# Mutating a minibinder against a GNAT family N-acetyltransferase

The target is a GNAT family N-acetyltransferase from Lactobacillaceae.

Target sequence: MICSVIIKNNKLAFQEYKTMSQKLSFQKASENDLEQIVSMYRISFKKLYDRYHDEKTSPYKEPAEVIQRKIRQNSSFFFFITEDRVRVGLIRVMLDPKQPNAKISPLLVLPSFQGQKIAQHALAAIENLFPDIKTWYVDTIKQEDKLVHLYLKCGYKIIEDKNQNIQPGMDLVFFSKES

Starting binder: MSLDDEFNKVLNEKYVKIRQILRRHDGDLSEDELVDIFVELVMKSIGISEEEAREVLRRKLREIWIKFWGSDPI

In silico complex, binder last:
């Protein structure tokens, strides 16, 4: 019986979790999953890279070595977003070492599964895996109206006066959500 | 302009450079290591002493974490 969701070792012990509103679950990734995670980065960030040509900060070309180090970090967790045992997306949770805060980066859904509210449901469900977290952080591209709308709909609020220009026509906007 | 305002201006103007430096260090830095890496940049950018630069860096660690860690938008 895997439906009994128990977090016995607080933020590091994970079990498959399903939400009441959708059959999403999270499967913790390991270094064995590096090739698939790299593939998901390349597939999922290509459209944004093609639009902005952000050569300096885009995750599109992030080296596999850097992604591997993110998997190894003690305060960093990659989860596959699964729907009926299919890996449809990826979400990374980073824990603040000093405060009960977490940052999500990245959140991606494979293009063939977009438009099904998977990202919305994953954002809601991930909070249940981390019940001790009081504040959640994300950032996205200000000019991507659909991404901004996603986070606002999920209860995130814009952090005023923190916008960050990356290049002409591309700015980051930062969000927080209290749990 | 206050020291905190000048510091925030440095973070905004040097955002890409700071991200590239942090990526080189694997993003798993202690507080002292983060301060050590950026003290010279802050001193030169604001024109303050090493002691003042270290003090503002330590005070602003949470804002640095929020601004720079894991900036992989969807």
């Amino acid at each position: 019986m895997i439906c009994s969701v128990i977090i016995k070792n607080n933020k590091l012990a994970f079990q498959e979790y399903k939400t009441m509103s959708q059959k999403l679950s999270f499967q913790k990734a390991s270094e064995n999953d590096l090739e698939q995670i790299v593939s998901m980065y390349r597939i999922s960030f290509k459209k944004l890279y093609d639009r902005y040509h952000d050569e300096k900060t885009s995750p599109y070309k992030e080296p596999a070595e850097v992604i591997q180090r993110k998997i190894r970090q003690n305060s960093s967790f990659f989860f596959f977003i699964t729907e009926d045992r299919v890996r449809v997306g990826l979400i990374r949770v980073m824990l603040d070492p000093k405060q009960p805060n977490a940052k999500i980066s990245p959140l991606l859904v494979l293009p063939s599964f977009q438009g099904q509210k998977i990202a919305q449901h994953a954002l809601a469900a991930i909070e249940n895996l981390f019940p001790d977290i009081k504040t959640w952080y994300v950032d996205t591209i200000k000019q991507e109206d659909k991404l901004v709308h996603l986070y606002l709909k999920c209860g995130y609020k814009i952090i005023e006066d923190k916008n960050q220009n990356i290049q002409p026509g591309m700015d980051l906007v930062f969000f927080s959500k209290e749990s | 302009m206050s020291l905190d305002d000048e510091f925030n201006k440095v973070l905004n103007e040097k955002y890409v450079k700071i991200r590239q430096i942090l990526r080189r260090h694997d993003g798993d830095l202690s507080e002292d290591e983060l301060v050590d890496i950026f003290v010279e940049l802050v001193m030169k950018s604001i024109g303050i002493s090493e002691e003042e630069a270290r003090e503002v860096l330590r005070r602003k660690l949470r804002e640095i974490w929020i601004k720079f860690w894991g900036s992989d938008p969807i």

All structures here are predicted, and every binding outcome is computed from them rather than measured.

## Round 1: Trp69Met/Ile74Val

Would Trp69Met/Ile74Val boost the binder's predicted affinity? Yes, it rises, and both mutations are kept.

Both sit in the binder's C-terminal tail. Met69 preserves tryptophan's packing against target Met94 and its backbone hydrogen bond to Lys103. Val74 still touches target Leu107 and Leu147 but leaves Leu108, while binder Ser71 gains a hydrogen bond to Lys103. Smaller hydrophobic side chains may help the tail settle, though either mutation could be responsible.

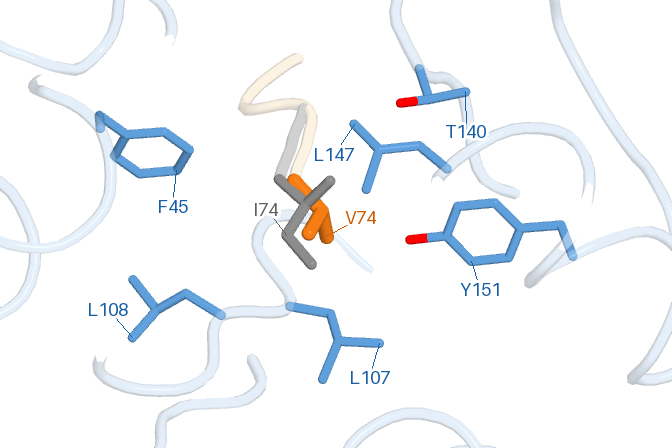
Ile74Val near target Leu107, Leu108 and Leu147, with the old side chain gray, the new one orange and target residues blue. The close-ups each come from a single predicted structure, whose polar contacts are dashed; a bond that most other predictions lack is treated as absent in the text.

## Round 2: Arg19His/Ile66Val

Is the Arg19His/Ile66Val variant predicted to bind about as well as the best design so far? No, far worse.

The variant has no reliable placement on the target. Arg19, in the binder's first helix, had hydrogen-bonded to the backbone of target Thr57, and Ile66, in the third helix, had packed against target Tyr137. Both replacements are shorter and may fail to reach.

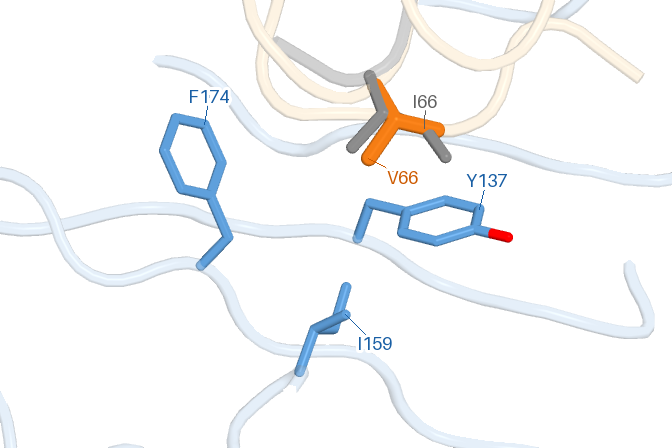
Ile66Val overlaid on the earlier pose, beside target Tyr137, Ile159 and Phe174.

## Round 3: Arg23Asn/Asp28Pro

Does Arg23Asn/Asp28Pro give the target a stronger predicted partner? No, a much weaker one.

Binder Arg23, in the first helix, had rested against target Val66, while Asp28, in the following loop, hydrogen-bonded to target Ser75 and the Asn74 backbone. Asparagine lacks arginine's reach, and proline's ring cannot make those bonds. With the variant's position uncertain, these explanations remain tentative.

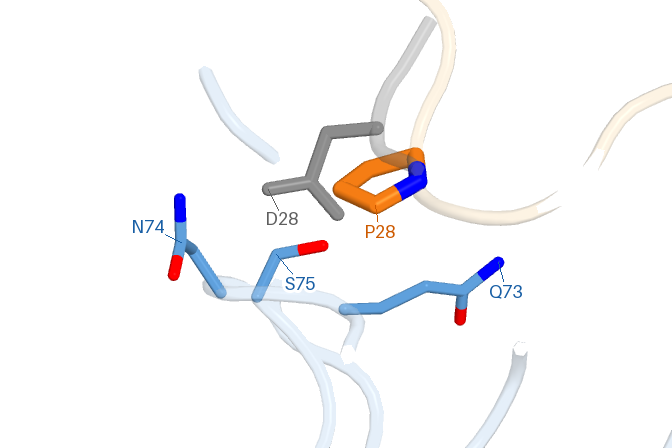
Asp28Pro overlaid on the earlier pose, near target Gln73, Asn74 and Ser75.

## Round 4: Glu31Phe/Asp72Glu

True or false: Glu31Phe/Asp72Glu would raise predicted affinity? False; it falls sharply, and no dependable binding arrangement emerges.

Phenylalanine removes the salt bridge from the binder's second helix to target Lys98. In the tail, Asp72 had bridged to target Lys70 and hydrogen-bonded to Tyr41. Glutamate keeps the charge, but its extra length may fit poorly near the target's likewise negative Glu62.

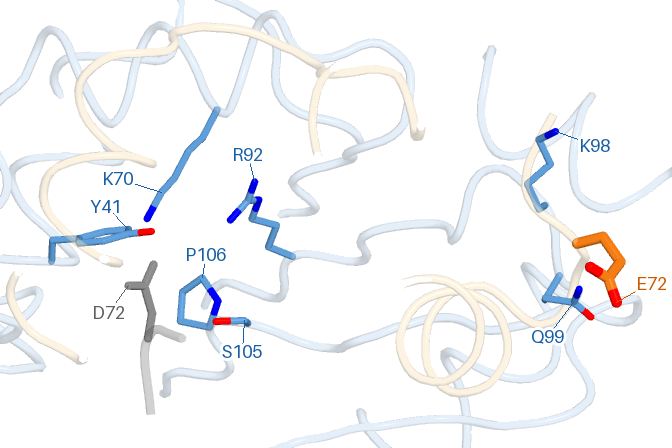
Asp72Glu overlaid on the earlier pose, among target Tyr41, Lys70, Ser105 and Pro106.

## Round 5: Arg19Leu/Ser71Lys

Should we expect Arg19Leu/Ser71Lys to leave binding roughly unchanged? No; predicted binding is far worse, and the pose is unresolved.

Leucine cannot supply Arg19's hydrogen bond to target Thr57. The tail's small Ser71 had hydrogen-bonded to target Lys103, so lysine here could bring both crowding and charge repulsion. Both Arg19 replacements fare badly, but neither is tested alone.

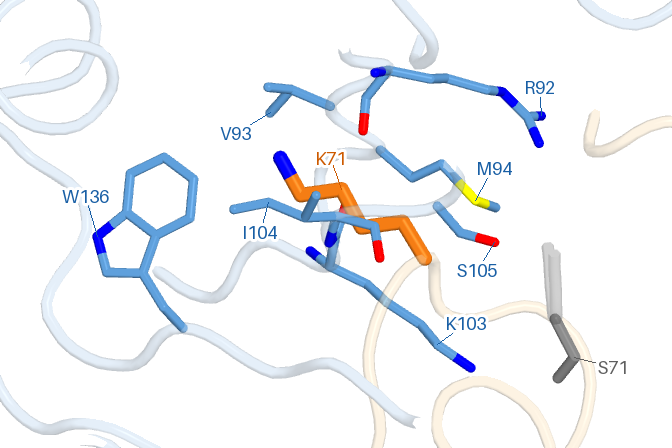
Ser71Lys overlaid on the earlier pose, near target Arg92, Lys103 and Ser105.

## Round 6: Trp65Phe/Pro73Tyr

Is Trp65Phe/Pro73Tyr expected to make a stronger partner for the target? Yes, and both mutations carry forward.

In the binder's third helix, Phe65 retains tryptophan's contacts with target Asp96, Ala102, Lys103 and Tyr137, trading Met94 and Asn101 for Leu95. The tail changes more. Pro73 had packed only against target Thr140, whereas Tyr73 reaches Leu48, Ser58, Pro59, Ile141, Met170 and Leu172 and hydrogen-bonds to Asp54. A ring with a polar tip suits this largely hydrophobic pocket, making tyrosine the likelier contributor, though it is not isolated.

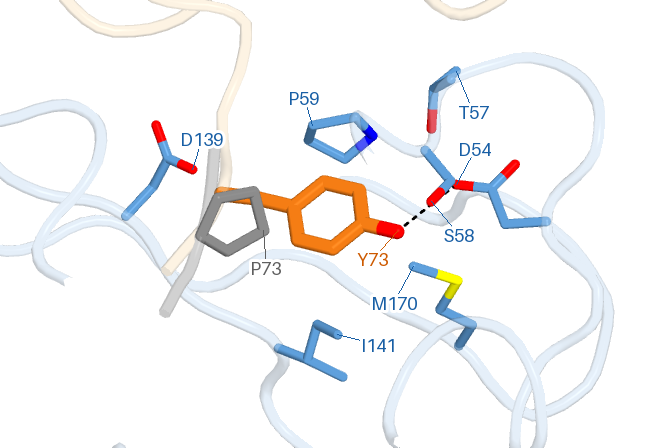
Pro73Tyr among target Asp54, Ser58, Pro59, Ile141 and Met170.

## Round 7: Met69Gln/Gly70Leu

Would Met69Gln/Gly70Leu increase computed affinity? No, it drops steeply.

These tail positions keep their backbone hydrogen bonds to target Lys103 and Ser105, and Gln69 still touches Met94, so local contacts do not explain the drop. Farther away, binder Val16 loses target Thr57 and Ile166. Perhaps replacing flexible glycine strains the tail and shifts the binder, or polar glutamine suits Met94 less well.

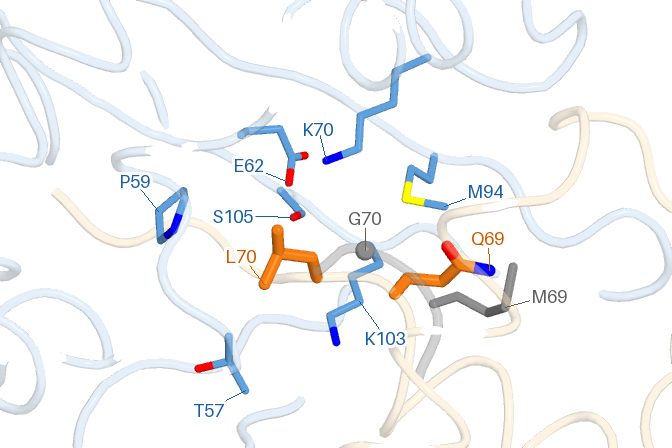
Met69Gln/Gly70Leu near target Met94, Lys103 and Ser105.

## Round 8: Arg62Asn/Asp72Tyr

Do the Arg62Asn/Asp72Tyr variant and the best design so far bind about equally in prediction? No, the variant binds worse.

Shortening Arg62 in the third helix loses its hydrogen bond to target Tyr137. Tyr72 gives up aspartate's bonds to target Lys70 and Tyr41 and packs instead against Leu48, Ile141, Met170 and Leu172. Binder Tyr73 already used that pocket, so the tail appears to rearrange, sacrificing polar contacts for little new surface.

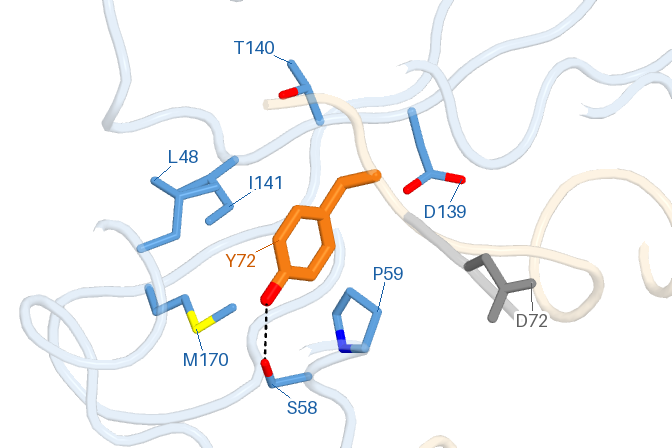
Asp72Tyr near target Leu48, Pro59, Ile141 and Met170, with the old binder overlaid on the new pose.

## Round 9: Asp28His/Phe65Lys

Does Asp28His/Phe65Lys yield a stronger modelled partner? No, a far weaker one.

In the binder's loop, His28 loses aspartate's salt bridge to target Arg69 and only grazes Gln73 and Ser75. Lys65 forms a salt bridge with target Asp96 but abandons the ring's packing against Leu95, Ala102, Lys103 and Tyr137. An exposed charge pair is probably poor compensation for that broad contact.

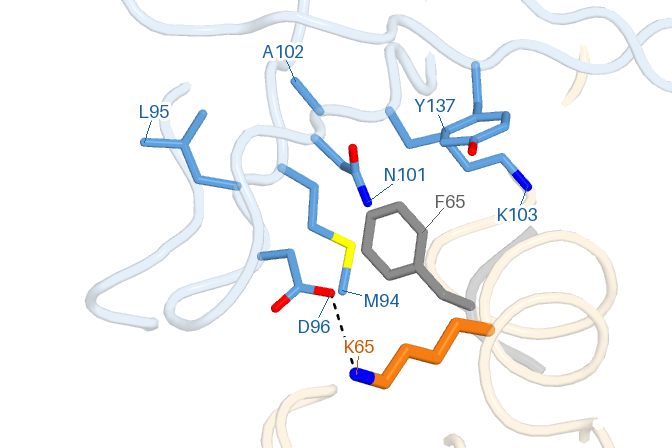
Phe65Lys beside target Leu95, Asp96, Lys103 and Tyr137.

## Round 10: Leu61Tyr/Phe65Asn

True or false: Leu61Tyr/Phe65Asn would strengthen predicted binding? False; it weakens greatly.

Binder position 61, in the third helix, has no lasting target contact as either leucine or tyrosine. Small, polar Asn65 loses all of phenylalanine's packing, and neighboring Ile66 loses target Ile159 and Phe174. The ring may help seat this whole stretch of helix.

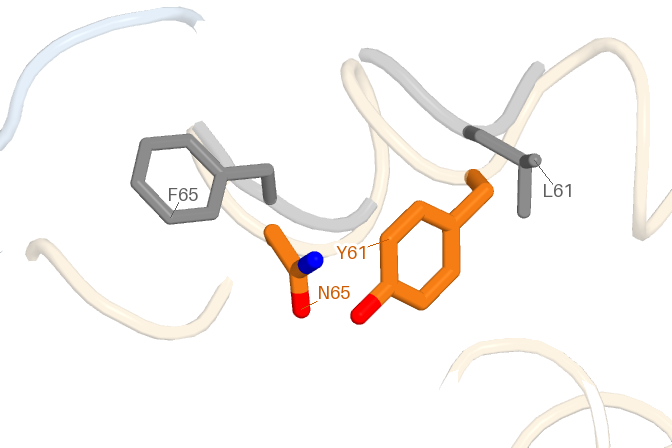
Leu61Tyr/Phe65Asn with the old binder overlaid on the new pose and no target residue close enough to draw.

## Round 11: Gln20Tyr/Gly27Val

Is predicted binding about the same with Gln20Tyr/Gly27Val? No, it is worse.

Gln20, in the binder's first helix, had lain against target Lys56; tyrosine finds no consistent partner. Val27, like the glycine before it, only brushes target Gln73. Binder Arg23 and Val74 also lose hydrogen bonds to the target backbone. Branched valine may constrain the loop and disturb the wider fit.

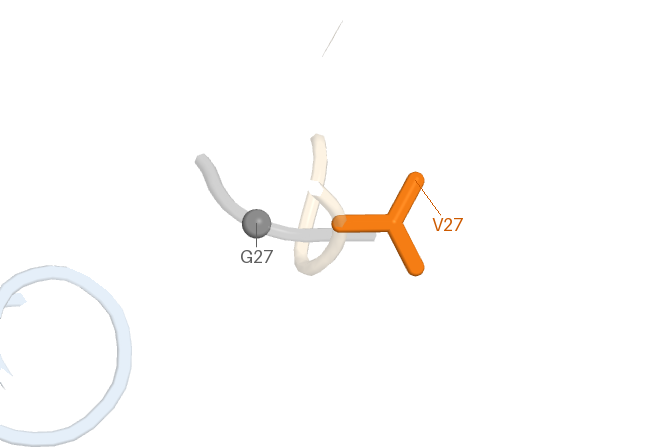
Gly27Val with the old binder overlaid on the new pose and no target residue near enough to show.

## Round 12: Arg62His/Phe65Ile

Would Arg62His/Phe65Ile offer the target a stronger partner in the models? No, a weaker one.

Neither new side chain holds on to the target, so the third helix loses Arg62's hydrogen bond to target Tyr137 along with Phe65's packing. Isoleucine is hydrophobic, which suggests that position 65 also needs the reach and flat face of an aromatic ring, although the accompanying histidine clouds that inference.

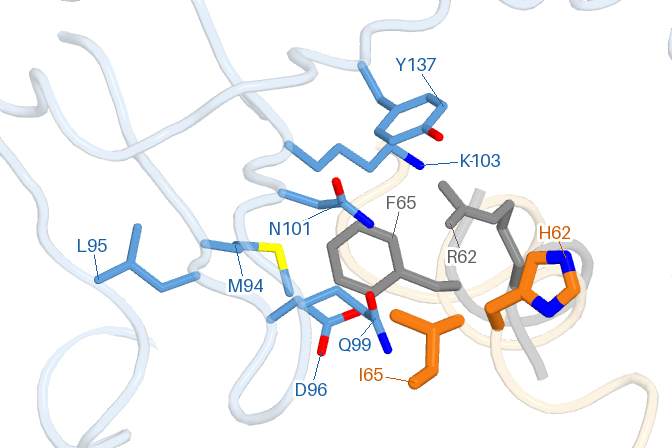
Arg62His/Phe65Ile near target Asp96, Lys103 and Tyr137.

## Round 13: Asn12Lys/Lys67Arg

Would Asn12Lys/Lys67Arg lift predicted affinity? No, it stays about level, and the pair is not kept.

In the first helix, Lys12 retains the backbone hydrogen bond to target Gln164 and adds a bond to the Asp161 backbone. In the third, Arg67 loses lysine's contacts with target Gln164 and Phe174 and sits near the similarly positive Lys162. A gain and a loss may cancel.

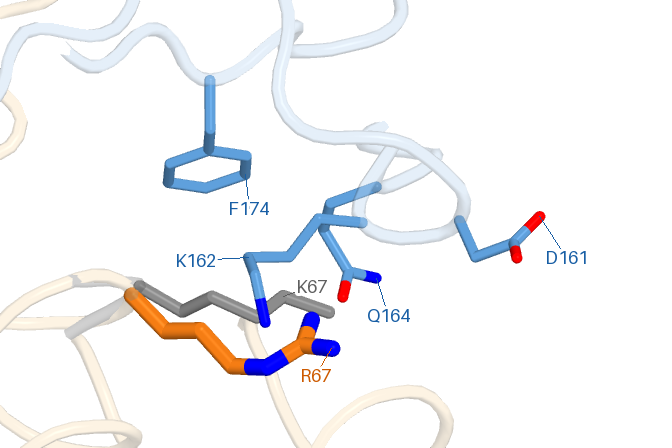
Lys67Arg beside target Asp161, Lys162, Gln164 and Phe174.

## Round 14: Leu61Phe/Glu63Asp

Is the Leu61Phe/Glu63Asp variant expected to bind about as well as the best design so far? No, it is predicted to bind better, and both mutations stay.

The local changes in the third helix are modest. Phe61 skims target Asp96, where leucine had no persistent contact, and Asp63 keeps glutamate's salt bridge to target Lys162. Elsewhere, binder Phe65 gains packing on target Asn101, Lys67 on Gln164, and Tyr73 hydrogen-bonds to Ser58. The benefit may come from subtly reseating the helix and tail.

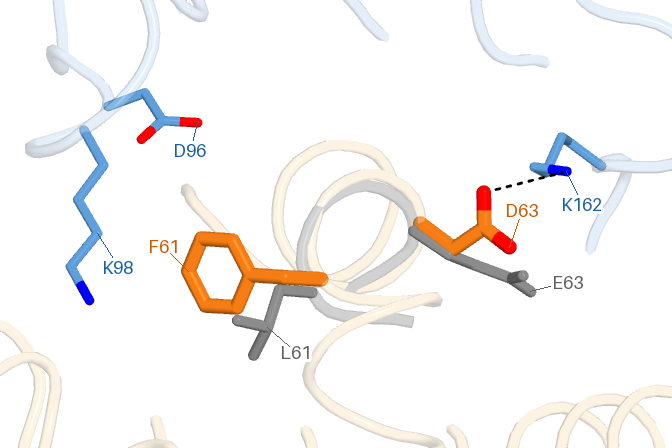
Leu61Phe/Glu63Asp near target Asp96, Lys98 and Lys162.

## Round 15: Tyr15Arg/Arg23Leu

Does Tyr15Arg/Arg23Leu make a stronger predicted partner? No, a much weaker one, whose placement is uncertain.

Both positions lie in the first helix. Tyr15 had covered target Gln164, Ile166 and Leu172, a mostly hydrophobic patch probably ill suited to arginine. Arg23 had formed a salt bridge with target Glu62 and a hydrogen bond to the Ser58 backbone, neither of which leucine's side chain can provide.

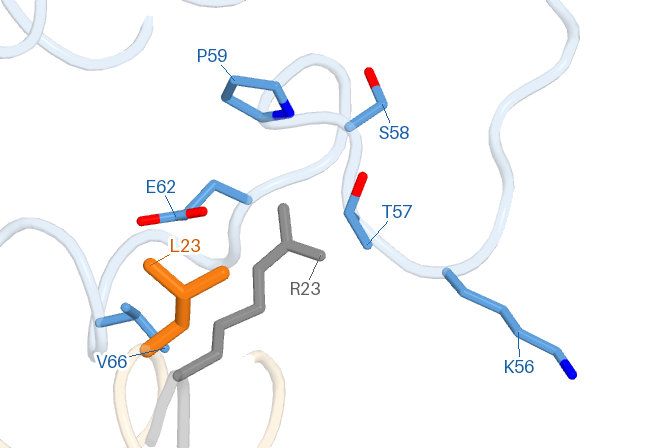
Arg23Leu overlaid on the earlier pose, near target Ser58, Glu62 and Val66.

## Round 16: Val16Asp/Gln20Arg

True or false: Val16Asp/Gln20Arg would improve computed affinity? False; it goes down.

On the first helix, Asp16 gains a salt bridge to target Lys56 but loses valine's packing against Thr57 and Ile166. Arg20 gives up glutamine's contact with Lys56, possibly through charge repulsion. As in round 9, a new salt bridge does not appear to repay lost packing.

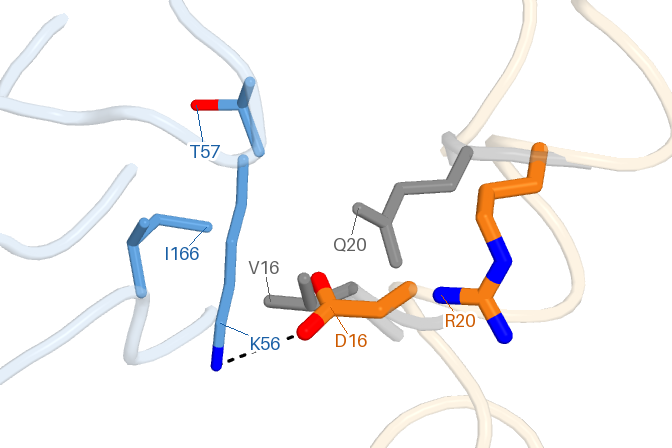
Val16Asp/Gln20Arg beside target Lys56, Thr57 and Ile166.

## Round 17: Val16Pro/Asp72Phe

Should Val16Pro/Asp72Phe leave predicted binding much as it is? No, the variant is far worse.

Pro16 keeps only target Lys56 among valine's partners and may kink the first helix. Phe72 makes just glancing contacts, losing aspartate's bonds to target Tyr41, Lys70 and Ser105. Together with the glutamate and tyrosine variants, this suggests that position 72 favors a short acidic side chain.

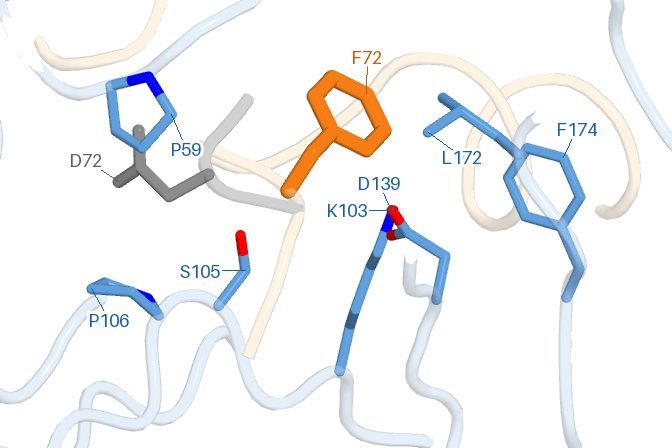
Asp72Phe near target Pro59, Ser105, Asp139 and Leu172.

## Round 18: Asn12Lys/Ile18Met

Is Asn12Lys/Ile18Met predicted to give the target a stronger partner? Yes, and both mutations are kept.

Contacts at these first-helix positions do not explain the gain. Lys12 makes the same backbone hydrogen bond to target Gln164 as asparagine, and neither Ile18 nor Met18 engages the target consistently. The following loop rearranges: binder His25 and Gly27 gain backbone hydrogen bonds to target Arg69 and Gln73, while Asp26 loses its salt bridge to Arg92. Met18 may act indirectly, but round 13 cannot settle this, since Lys12 had another companion there.

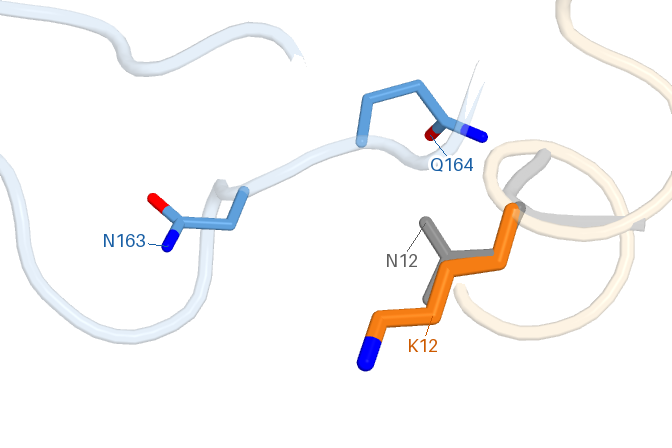
Asn12Lys beside target Asn163 and Gln164.

## What this target wants from a binder

The best design overall comes from round 18 and is predicted to bind far better than the start. It carries Asn12Lys/Ile18Met/Leu61Phe/Glu63Asp/Trp65Phe/Trp69Met/Pro73Tyr/Ile74Val.

Final binder: MSLDDEFNKVLKEKYVKMRQILRRHDGDLSEDELVDIFVELVMKSIGISEEEAREVLRRKFRDIFIKFMGSDYV

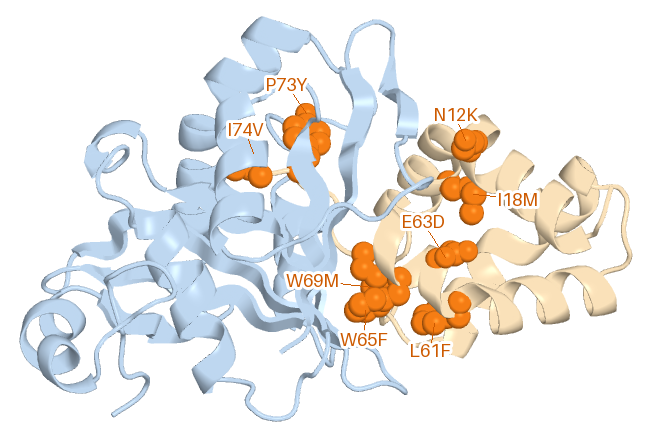
The final complex, with the target pale blue, the binder pale orange and side chains that differ from the start as orange spheres.

Because mutations come in pairs, individual preferences are inferences. In the binder's tail, the predictions favor hydrophobic Met69 against target Met94, small Gly70 and Ser71, and Asp72 to engage target Tyr41 and Lys70. They favor Tyr73 in the pocket around target Leu48, Ile141 and Met170, and compact Val74 against Phe45 and Leu147.

In the third helix, they favor an aromatic ring at 65 and isoleucine at 66 over the target's strands, with Arg62 reaching target Tyr137 and an acid at 63 facing Lys162. In the first, they favor Tyr15 and Val16 for packing, and long Arg19 and Arg23 for hydrogen bonds to the target backbone at Thr57 and Ser58. Binder Asp28 and Glu31 add polar contacts with target Asn74 and Lys98.

The predictions argue against trading packing for a lone salt bridge, shortening the interface arginines, enlarging Asp72, adding bulk at the binder's loop glycines, or placing proline at 16 or 28.